Client: How can a small protein hold on to a surface where greasy side chains lie among arginines and lysines? The target is S-adenosylmethionine decarboxylase from Schwartzia succinivorans, possibly just one domain of it.

Target sequence: MDKIVARHLAVDMYGCKPETLEDGVTLRTSLPALLEHAGFHILSAKIQALDETHTAILIILHEGHFSLHMYSNISYVAADLFLCVEGAAPEKLLQNVRSLFHPEKFRTTYLRRGDFTSTTDLKPKVKTRVAPLRRIHNTGAKVIRLLAHRHR

Starting minibinder: NDNYIVTYDTLEEFLFYPEFDRKVARLDRLVEQLEQALNAGDDALAARIFRQIMRAFRELIELYMRYVQ

Predicted starting complex, target first:
Amino acid sequence: MDKIVARHLAVDMYGCKPETLEDGVTLRTSLPALLEHAGFHILSAKIQALDETHTAILIILHEGHFSLHMYSNISYVAADLFLCVEGAAPEKLLQNVRSLFHPEKFRTTYLRRGDFTSTTDLKPKVKTRVAPLRRIHNTGAKVIRLLAHRHR
Amino acid sequence: NDNYIVTYDTLEEFLFYPEFDRKVARLDRLVEQLEQALNAGDDALAARIFRQIMRAFRELIELYMRYVQ
């Protein structure tokens, strides 16, 4: 059974550089250019001021969609990237977005979704990060054990 | 079910951990293949897989070293 794999990234940027949040060129010109530079294909975009210190942009992409909210009075930017095309790579876009806003803190929450091949449990698993050195060591030890067993 | 959620506290973590996880997963698959080749007595295949493992291990170490620097 085929499964749909969608990737959703929620990005929080705190302490963004104020001049980037006050510049009307940021959403109209700079952000679309960064999306294209990162390999995404823009189909349509809508910029909407929600109040004098809060502006949003919603962008439909061939690869999915991108949205962003600027909260200029608190130097906060929230962005969402939804990818429904399997080869699409978000890494360069996120690097470009960080370079655009110069945040003091850049947090990404990643959700892998769309797997409905199980009929009993569709709840996403909370993934924890294991120490990289321990994972490297454990794999190396397994190889050594396999080769040592062979020589017996 | 392959659905999951994970949070990265920096852009550097986001750039590192997914790629690291993919490389470890590839390495784990190669180790399983090595075990199968050794069990089958296919020494030529085992030698080829072992070389792939060593290359994959080097790439994994290099990725980690870039991350901690």

Consultant: It has to cover nonpolar surface while leaving the charges a partner or access to water. The starting binder pairs its strand with the target's backbone around T108 to R112 and K125 to K127. Its first helix runs from the patch around target L94 along the target helix spanning P132 to R150, which its second helix also meets. All structures and outcomes here are computed, so experiments might show otherwise.

Client: What does V6Y/L11K/F14R/V24F do to the starting binder?

Consultant: Predicted binding is weaker. Binder L11 and F14 cover the patch around target L94, whereas K11 and R14 find no stable partner, and the pose shifts. Y6 loses the backbone hydrogen bond to target Y110, although F24 reaches more of the target helix. Charging the nonpolar contacts is a plausible cause, but no mutation is isolated.

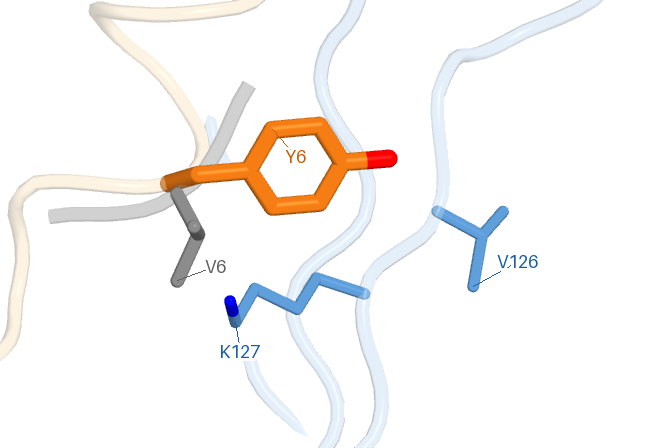
V6Y near target V126 and K127, with the old binder overlaid on the new pose; the old side chain is gray, the new one orange and target residues blue. In every panel, a dashed line is a polar contact in that particular model; the discussion ignores those that don't recur across predictions.

Client: And F14H/L15T/F20Q/R22K?

Consultant: Predicted affinity falls sharply, and the model cannot place the binder reliably. Originally, binder F14, L15 and R22 gather around target E91, while F20 lies against target P132, R135 and I136. Making both phenylalanines more polar probably weakens two separate footholds.

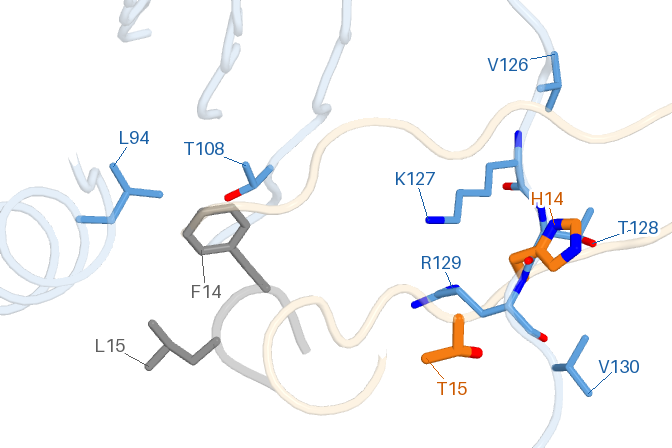
F14H/L15T overlaid on the earlier pose, with target L94, T108 and V126 to V130.

Client: What about E35G alone?

Consultant: Predicted binding is about the same. Binder E35, late in the first helix, rests against target L146. Glycine only grazes that leucine, but binder L38 picks up the contact, which may compensate. The starting design stays.

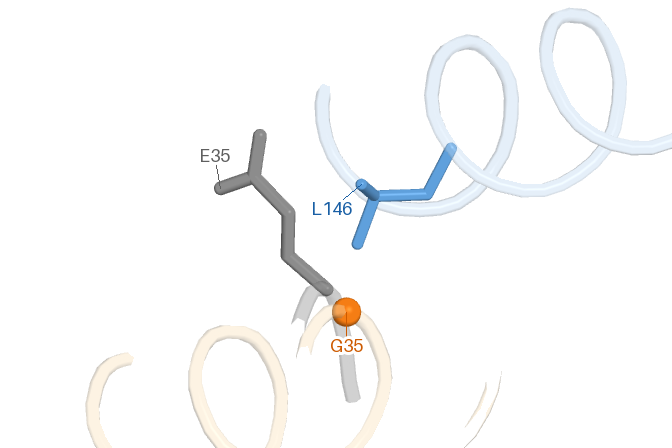
E35G beside target L146.

Client: And a glycine earlier in that helix, L15G?

Consultant: Predicted affinity hardly moves. Binder L15 lies against target E91 and Q95, and glycine keeps neither contact. Leucine against these polar side chains apparently contributes little. The mutation is not kept.

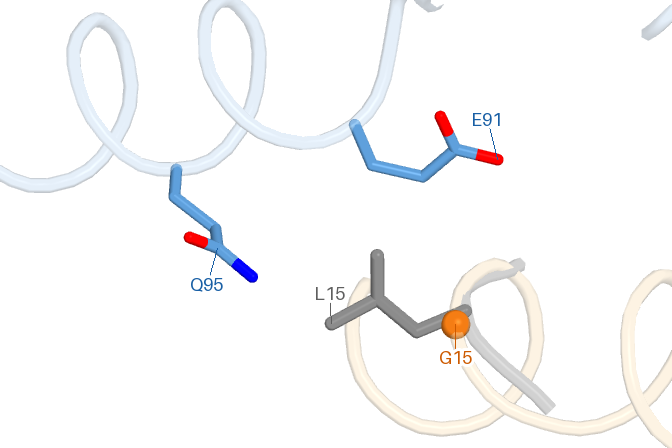
L15G with target E91 and Q95.

Client: How does F20H fare?

Consultant: It is expected to hurt a great deal. Binder F20 covers target P132, R135 and I136, while histidine merely brushes R135. Contacts at the binder's N-terminus disappear too. This site seems to need a substantial hydrophobic face, which a smaller, polar ring cannot supply.

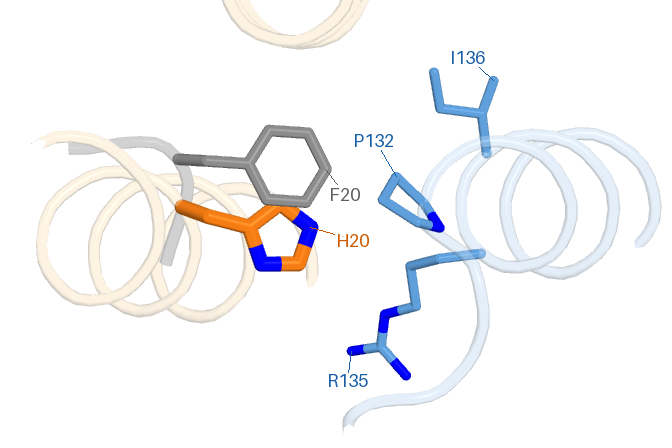
F20H with target P132, R135 and I136.

Client: What happens with F57M, in the second helix?

Consultant: Predicted affinity rises, making this the best design so far. Binder F57 touches target I136, T139 and G140, while methionine concentrates on I136. Elsewhere, binder L38 gains target L146 and binder Y64 loses target I136. A flexible nonpolar chain may fit between the helices more easily than a rigid ring, though the contacts alone don't explain the gain.

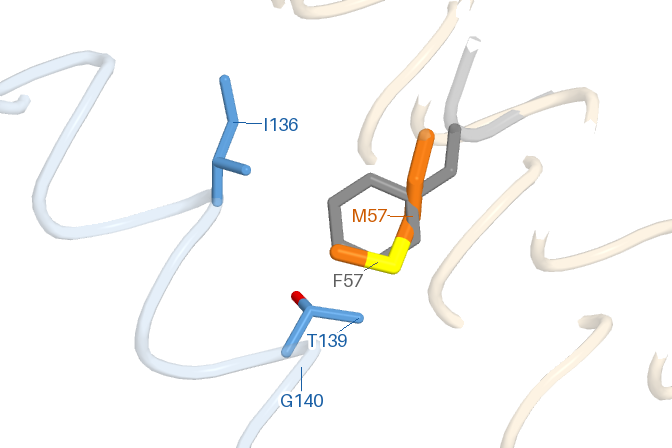
F57M with target I136, T139 and G140.

Client: Carrying M57 forward, what does Y64M do?

Consultant: That design is less likely to bind, by the model. Both side chains meet target P132 and L133, but binder I61 loses touch with target I136. The broad tyrosine ring may support this end of the helix better.

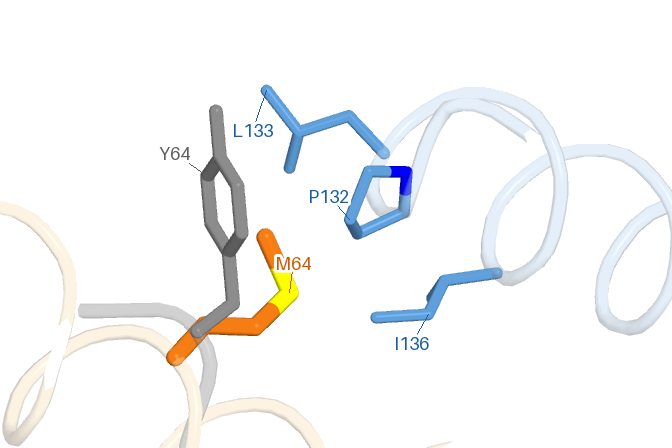
Y64M with target P132, L133 and I136.

Client: What about F14S?

Consultant: Predicted binding weakens. Binder F14 reaches target L9, P90, E91, L94 and T108, whereas serine only skims L94, T108 and Y110. A small hydroxyl side chain probably leaves the nonpolar part of this patch uncovered.

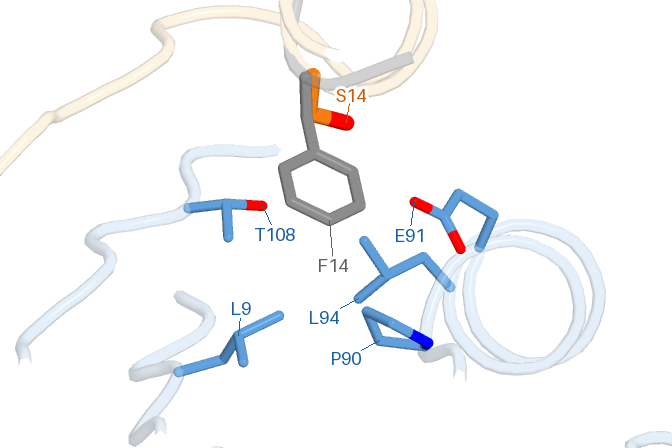
F14S among target L9, P90, E91, L94 and T108.

Client: And T7H/F14E/Y17D/L38W?

Consultant: By the model, it is far less likely to bind, and no dependable pose emerges. Previously, binder T7 hydrogen-bonds to target T109, binder Y17 leans on target R129, and binder L38 meets target L146, L147 and R150. Replacing the F14 ring with a charge is a reasonable suspect, but any of these mutations could contribute.

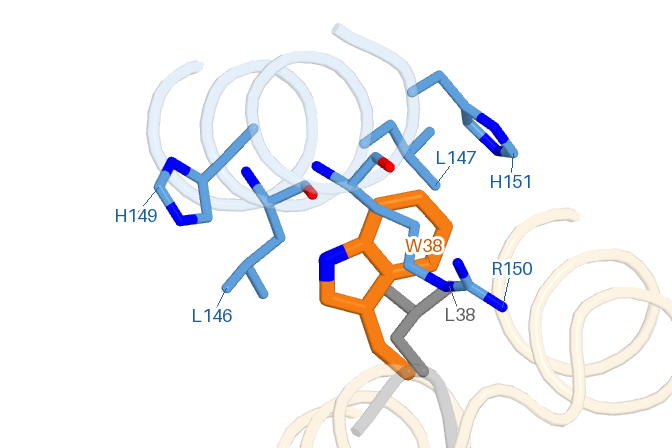
L38W overlaid on the earlier pose, near target L146, L147 and R150.

Client: What does L11E do?

Consultant: It is expected to hurt. Binder L11 nestles among target L94, Q95, R98 and F106. Glutamate keeps only R98, forming a salt bridge, while binder E12 loses its own bridge to that arginine. The design apparently gives up hydrophobic contact just to exchange one ion pair for another.

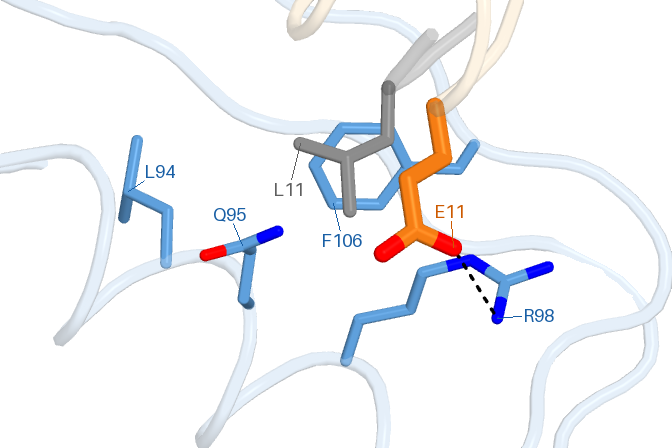
L11E with target L94, Q95, R98 and F106.

Client: How about I5E/F14N/L38E/D43Y?

Consultant: Predicted binding is much weaker, with no trustworthy placement of the binder. Its I5 normally lies against target T109 and V126, and its D43 pairs with target R150. This trial removes that acid and makes binder positions 5, 14 and 38 polar, so the damage may be spread along the interface.

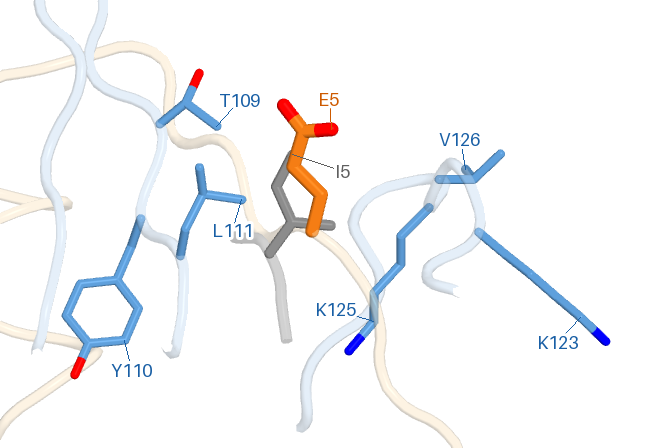
I5E near target T109, L111 and V126.

Client: And I5V/Y8Q/L27Q/E35R?

Consultant: Predicted affinity is essentially unchanged. Binder V5 loses isoleucine's backbone bonds to target K125 and K127, and binder Q8 hydrogen-bonds to target T109. Binder V6 and D9 now pair with target K127 and T108 respectively, suggesting that the strand compensates by sliding. Binder Q27 and R35 retain the contacts with target T139 and L146. The best design so far still carries only F57M.

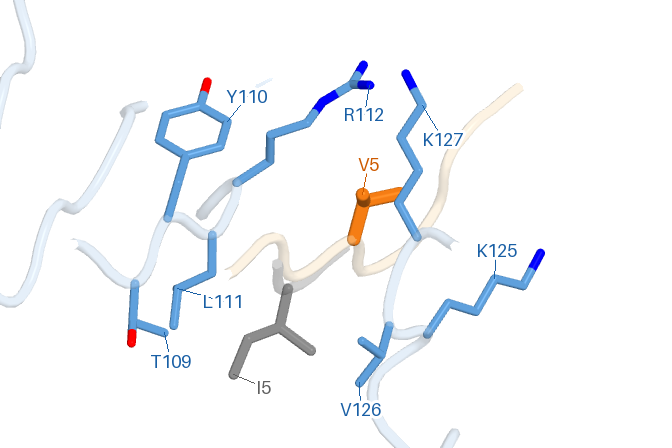
I5V with target T109 to R112 and K125 to K127.

Client: What comes of N1K/L27I/V31R/E35P?

Consultant: Predicted affinity falls. Binder K1 bonds to target R112 instead of D121, while binder I27 and P35 keep the old partners. Binder R31 brings a positive charge close to target K142. That repulsion could matter, as could proline's tendency to disrupt a helix, but this trial cannot separate them.

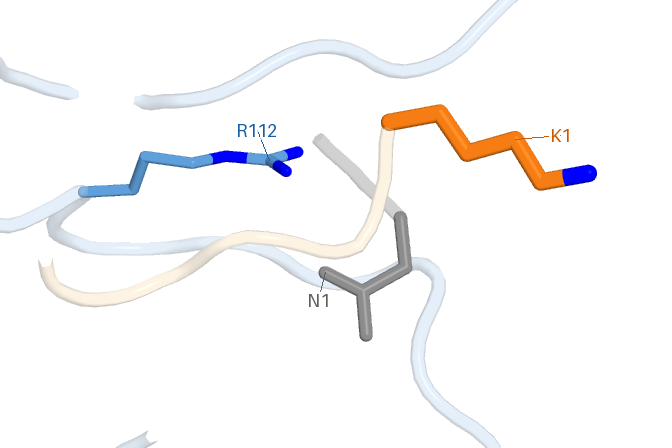
N1K near target R112, with the old binder overlaid on the new pose.

Client: What about T7F/D9W/V24Y/G41T?

Consultant: The combination is expected to hurt badly. Binder F7 lacks threonine's hydrogen bond to target T109, and binder W9 lacks aspartate's salt bridge to target R107. Binder Y24 adds hydrogen bonds to the target helix, while position 41 stays off the interface. Bulky rings may suit the polar contacts along the strand poorly, though the blame cannot be assigned.

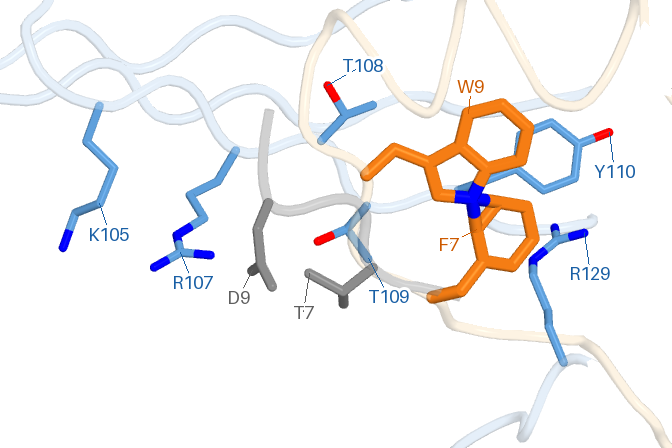
T7F/D9W with target K105, R107 to Y110 and R129.

Client: And V6A/V24F/I49T/M65E?

Consultant: Predicted binding is stronger, and all four mutations join the best design so far. Binder V24 touches only target R135, whereas F24 also reaches P132 and I136. Binder A6 gives up side-chain contact with target Y110 but retains the backbone bond. Binder positions 49 and 65 have no lasting target contact before or after. The wider reach of F24 is an attractive explanation, but it is not isolated here.

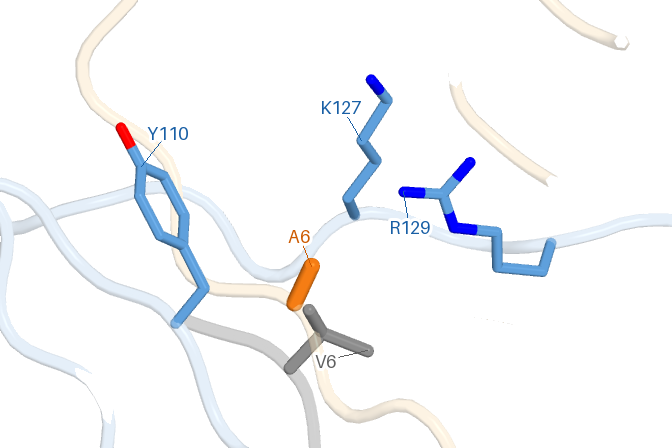
V6A with target Y110, K127 and R129.

Client: From that design, what does F24M do?

Consultant: Predicted affinity drops. Methionine retains target R135 but lets go of P132 and I136. This single mutation supports a preference for phenylalanine over methionine here, probably because the flat ring covers more of the target helix.

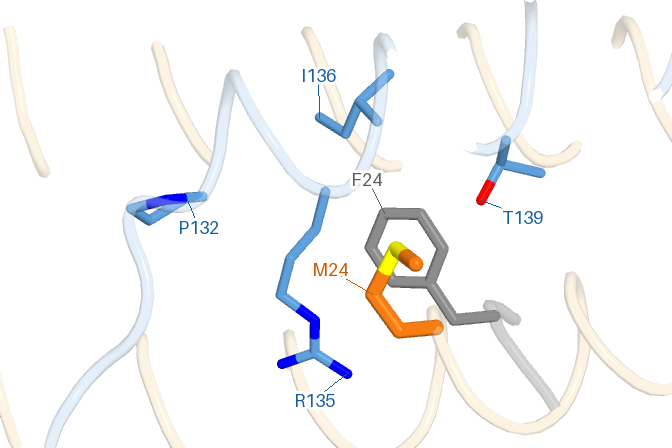
F24M with target P132, R135, I136 and T139.

Client: How does N3E/A6Y/F24M/R29K compare with the best design so far?

Consultant: The model makes it less likely to bind. Binder M24 again holds only target R135. Binder Y6 adds side-chain contact with target Y110 and K127, position 3 remains loosely engaged, and position 29 has no steady partner. F24M could account for the decline, and the other mutations together do not rescue it.

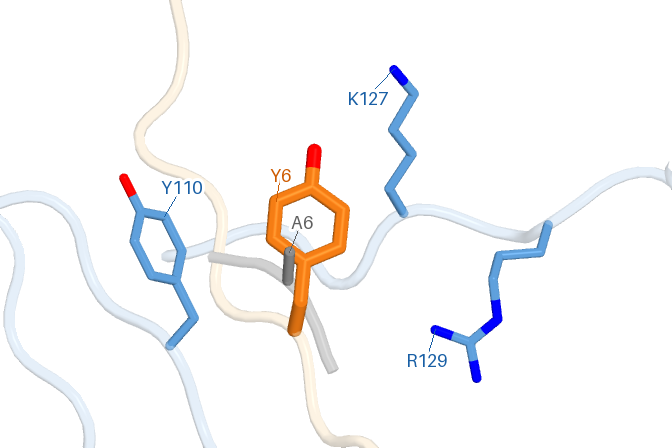
A6Y with target Y110, K127 and R129.

Client: What about P18M?

Consultant: It is expected to help, and it is carried forward. Binder P18, in the first helix, makes no sustained target contact, while methionine reaches target Y110. The binder's N-terminus also gains contacts with target R112, L122 and K123. The benefit may come from covering the tyrosine ring, from restoring the backbone NH that proline lacks, or from both.

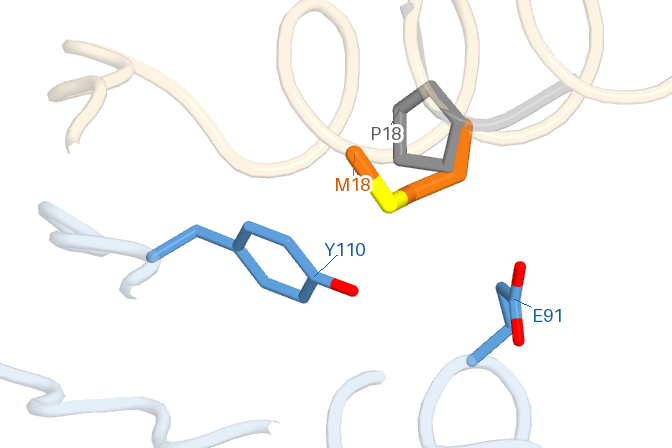
P18M near target E91 and Y110, with the old binder overlaid on the new pose.

Client: And I5Y?

Consultant: Predicted binding is far weaker, and the binder's position becomes uncertain. Its I5 fits against target T109 and V126 while pairing with the backbone of target K125 and K127. Tyrosine may be too bulky there. Valine, tolerated in an earlier combination, shares isoleucine's compact, branched shape.

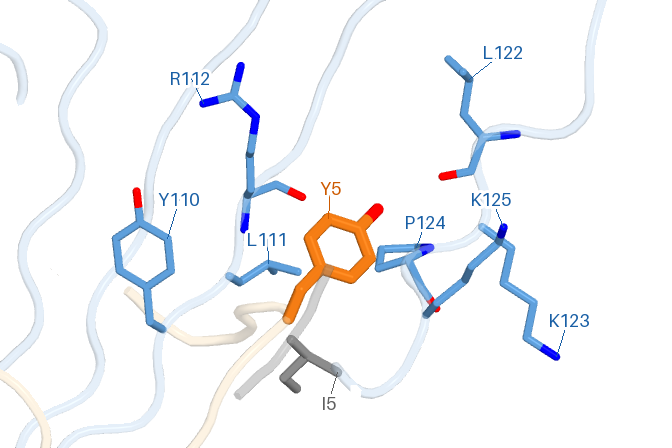
I5Y overlaid on the earlier pose, with target Y110 to R112 and L122 to K125.

Client: Which design is best overall?

Consultant: The one carrying V6A/P18M/V24F/I49T/F57M/M65E. Its predicted binding is much stronger than the starting design's, and its interface is modelled with confidence.

Final sequence: NDNYIATYDTLEEFLFYMEFDRKFARLDRLVEQLEQALNAGDDALAARTFRQIMRAMRELIELYERYVQ

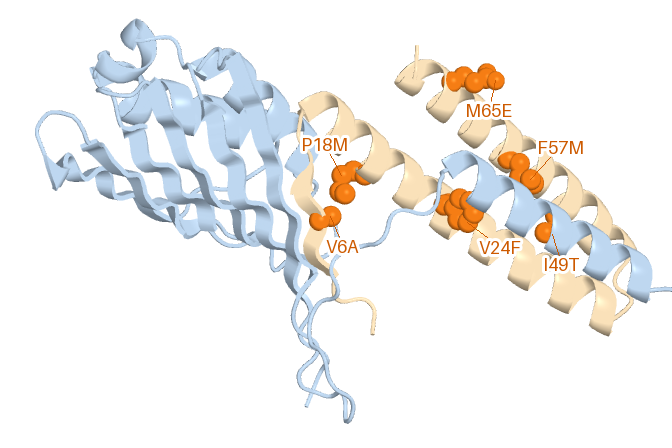
The final complex, with the target pale blue, the binder pale orange and side chains that differ from the start as orange spheres.

Client: So what does this target want from a binder?

Consultant: The predictions favor a paired strand supported by nonpolar side chains on the helices. On the strand, they favor a compact, branched residue at binder position 5, against target T109 and V126. Binder T7 and D9 supply polar partners for target T109 and R107, though neither is changed alone.

Around target L94, they favor leucine at binder position 11 and phenylalanine at 14, with methionine at 18 reaching target Y110. Along the target helix from P132 to G140, they favor phenylalanines at binder positions 20 and 24, methionine at 57 and tyrosine at 64. Shape seems to matter, since exchanging a ring for methionine is expected to help at 57 but hurt at 24 and 64. Binder positions 15 and 35 are more forgiving, each tolerating glycine.

The predictions argue against tyrosine at binder position 5 and against polar or charged replacements at 11, 14 and 20. Acids such as binder E12, E13 and D21 can meet the target's positive charges, but the favored designs place those salt bridges alongside the hydrophobic contacts and leave those contacts intact.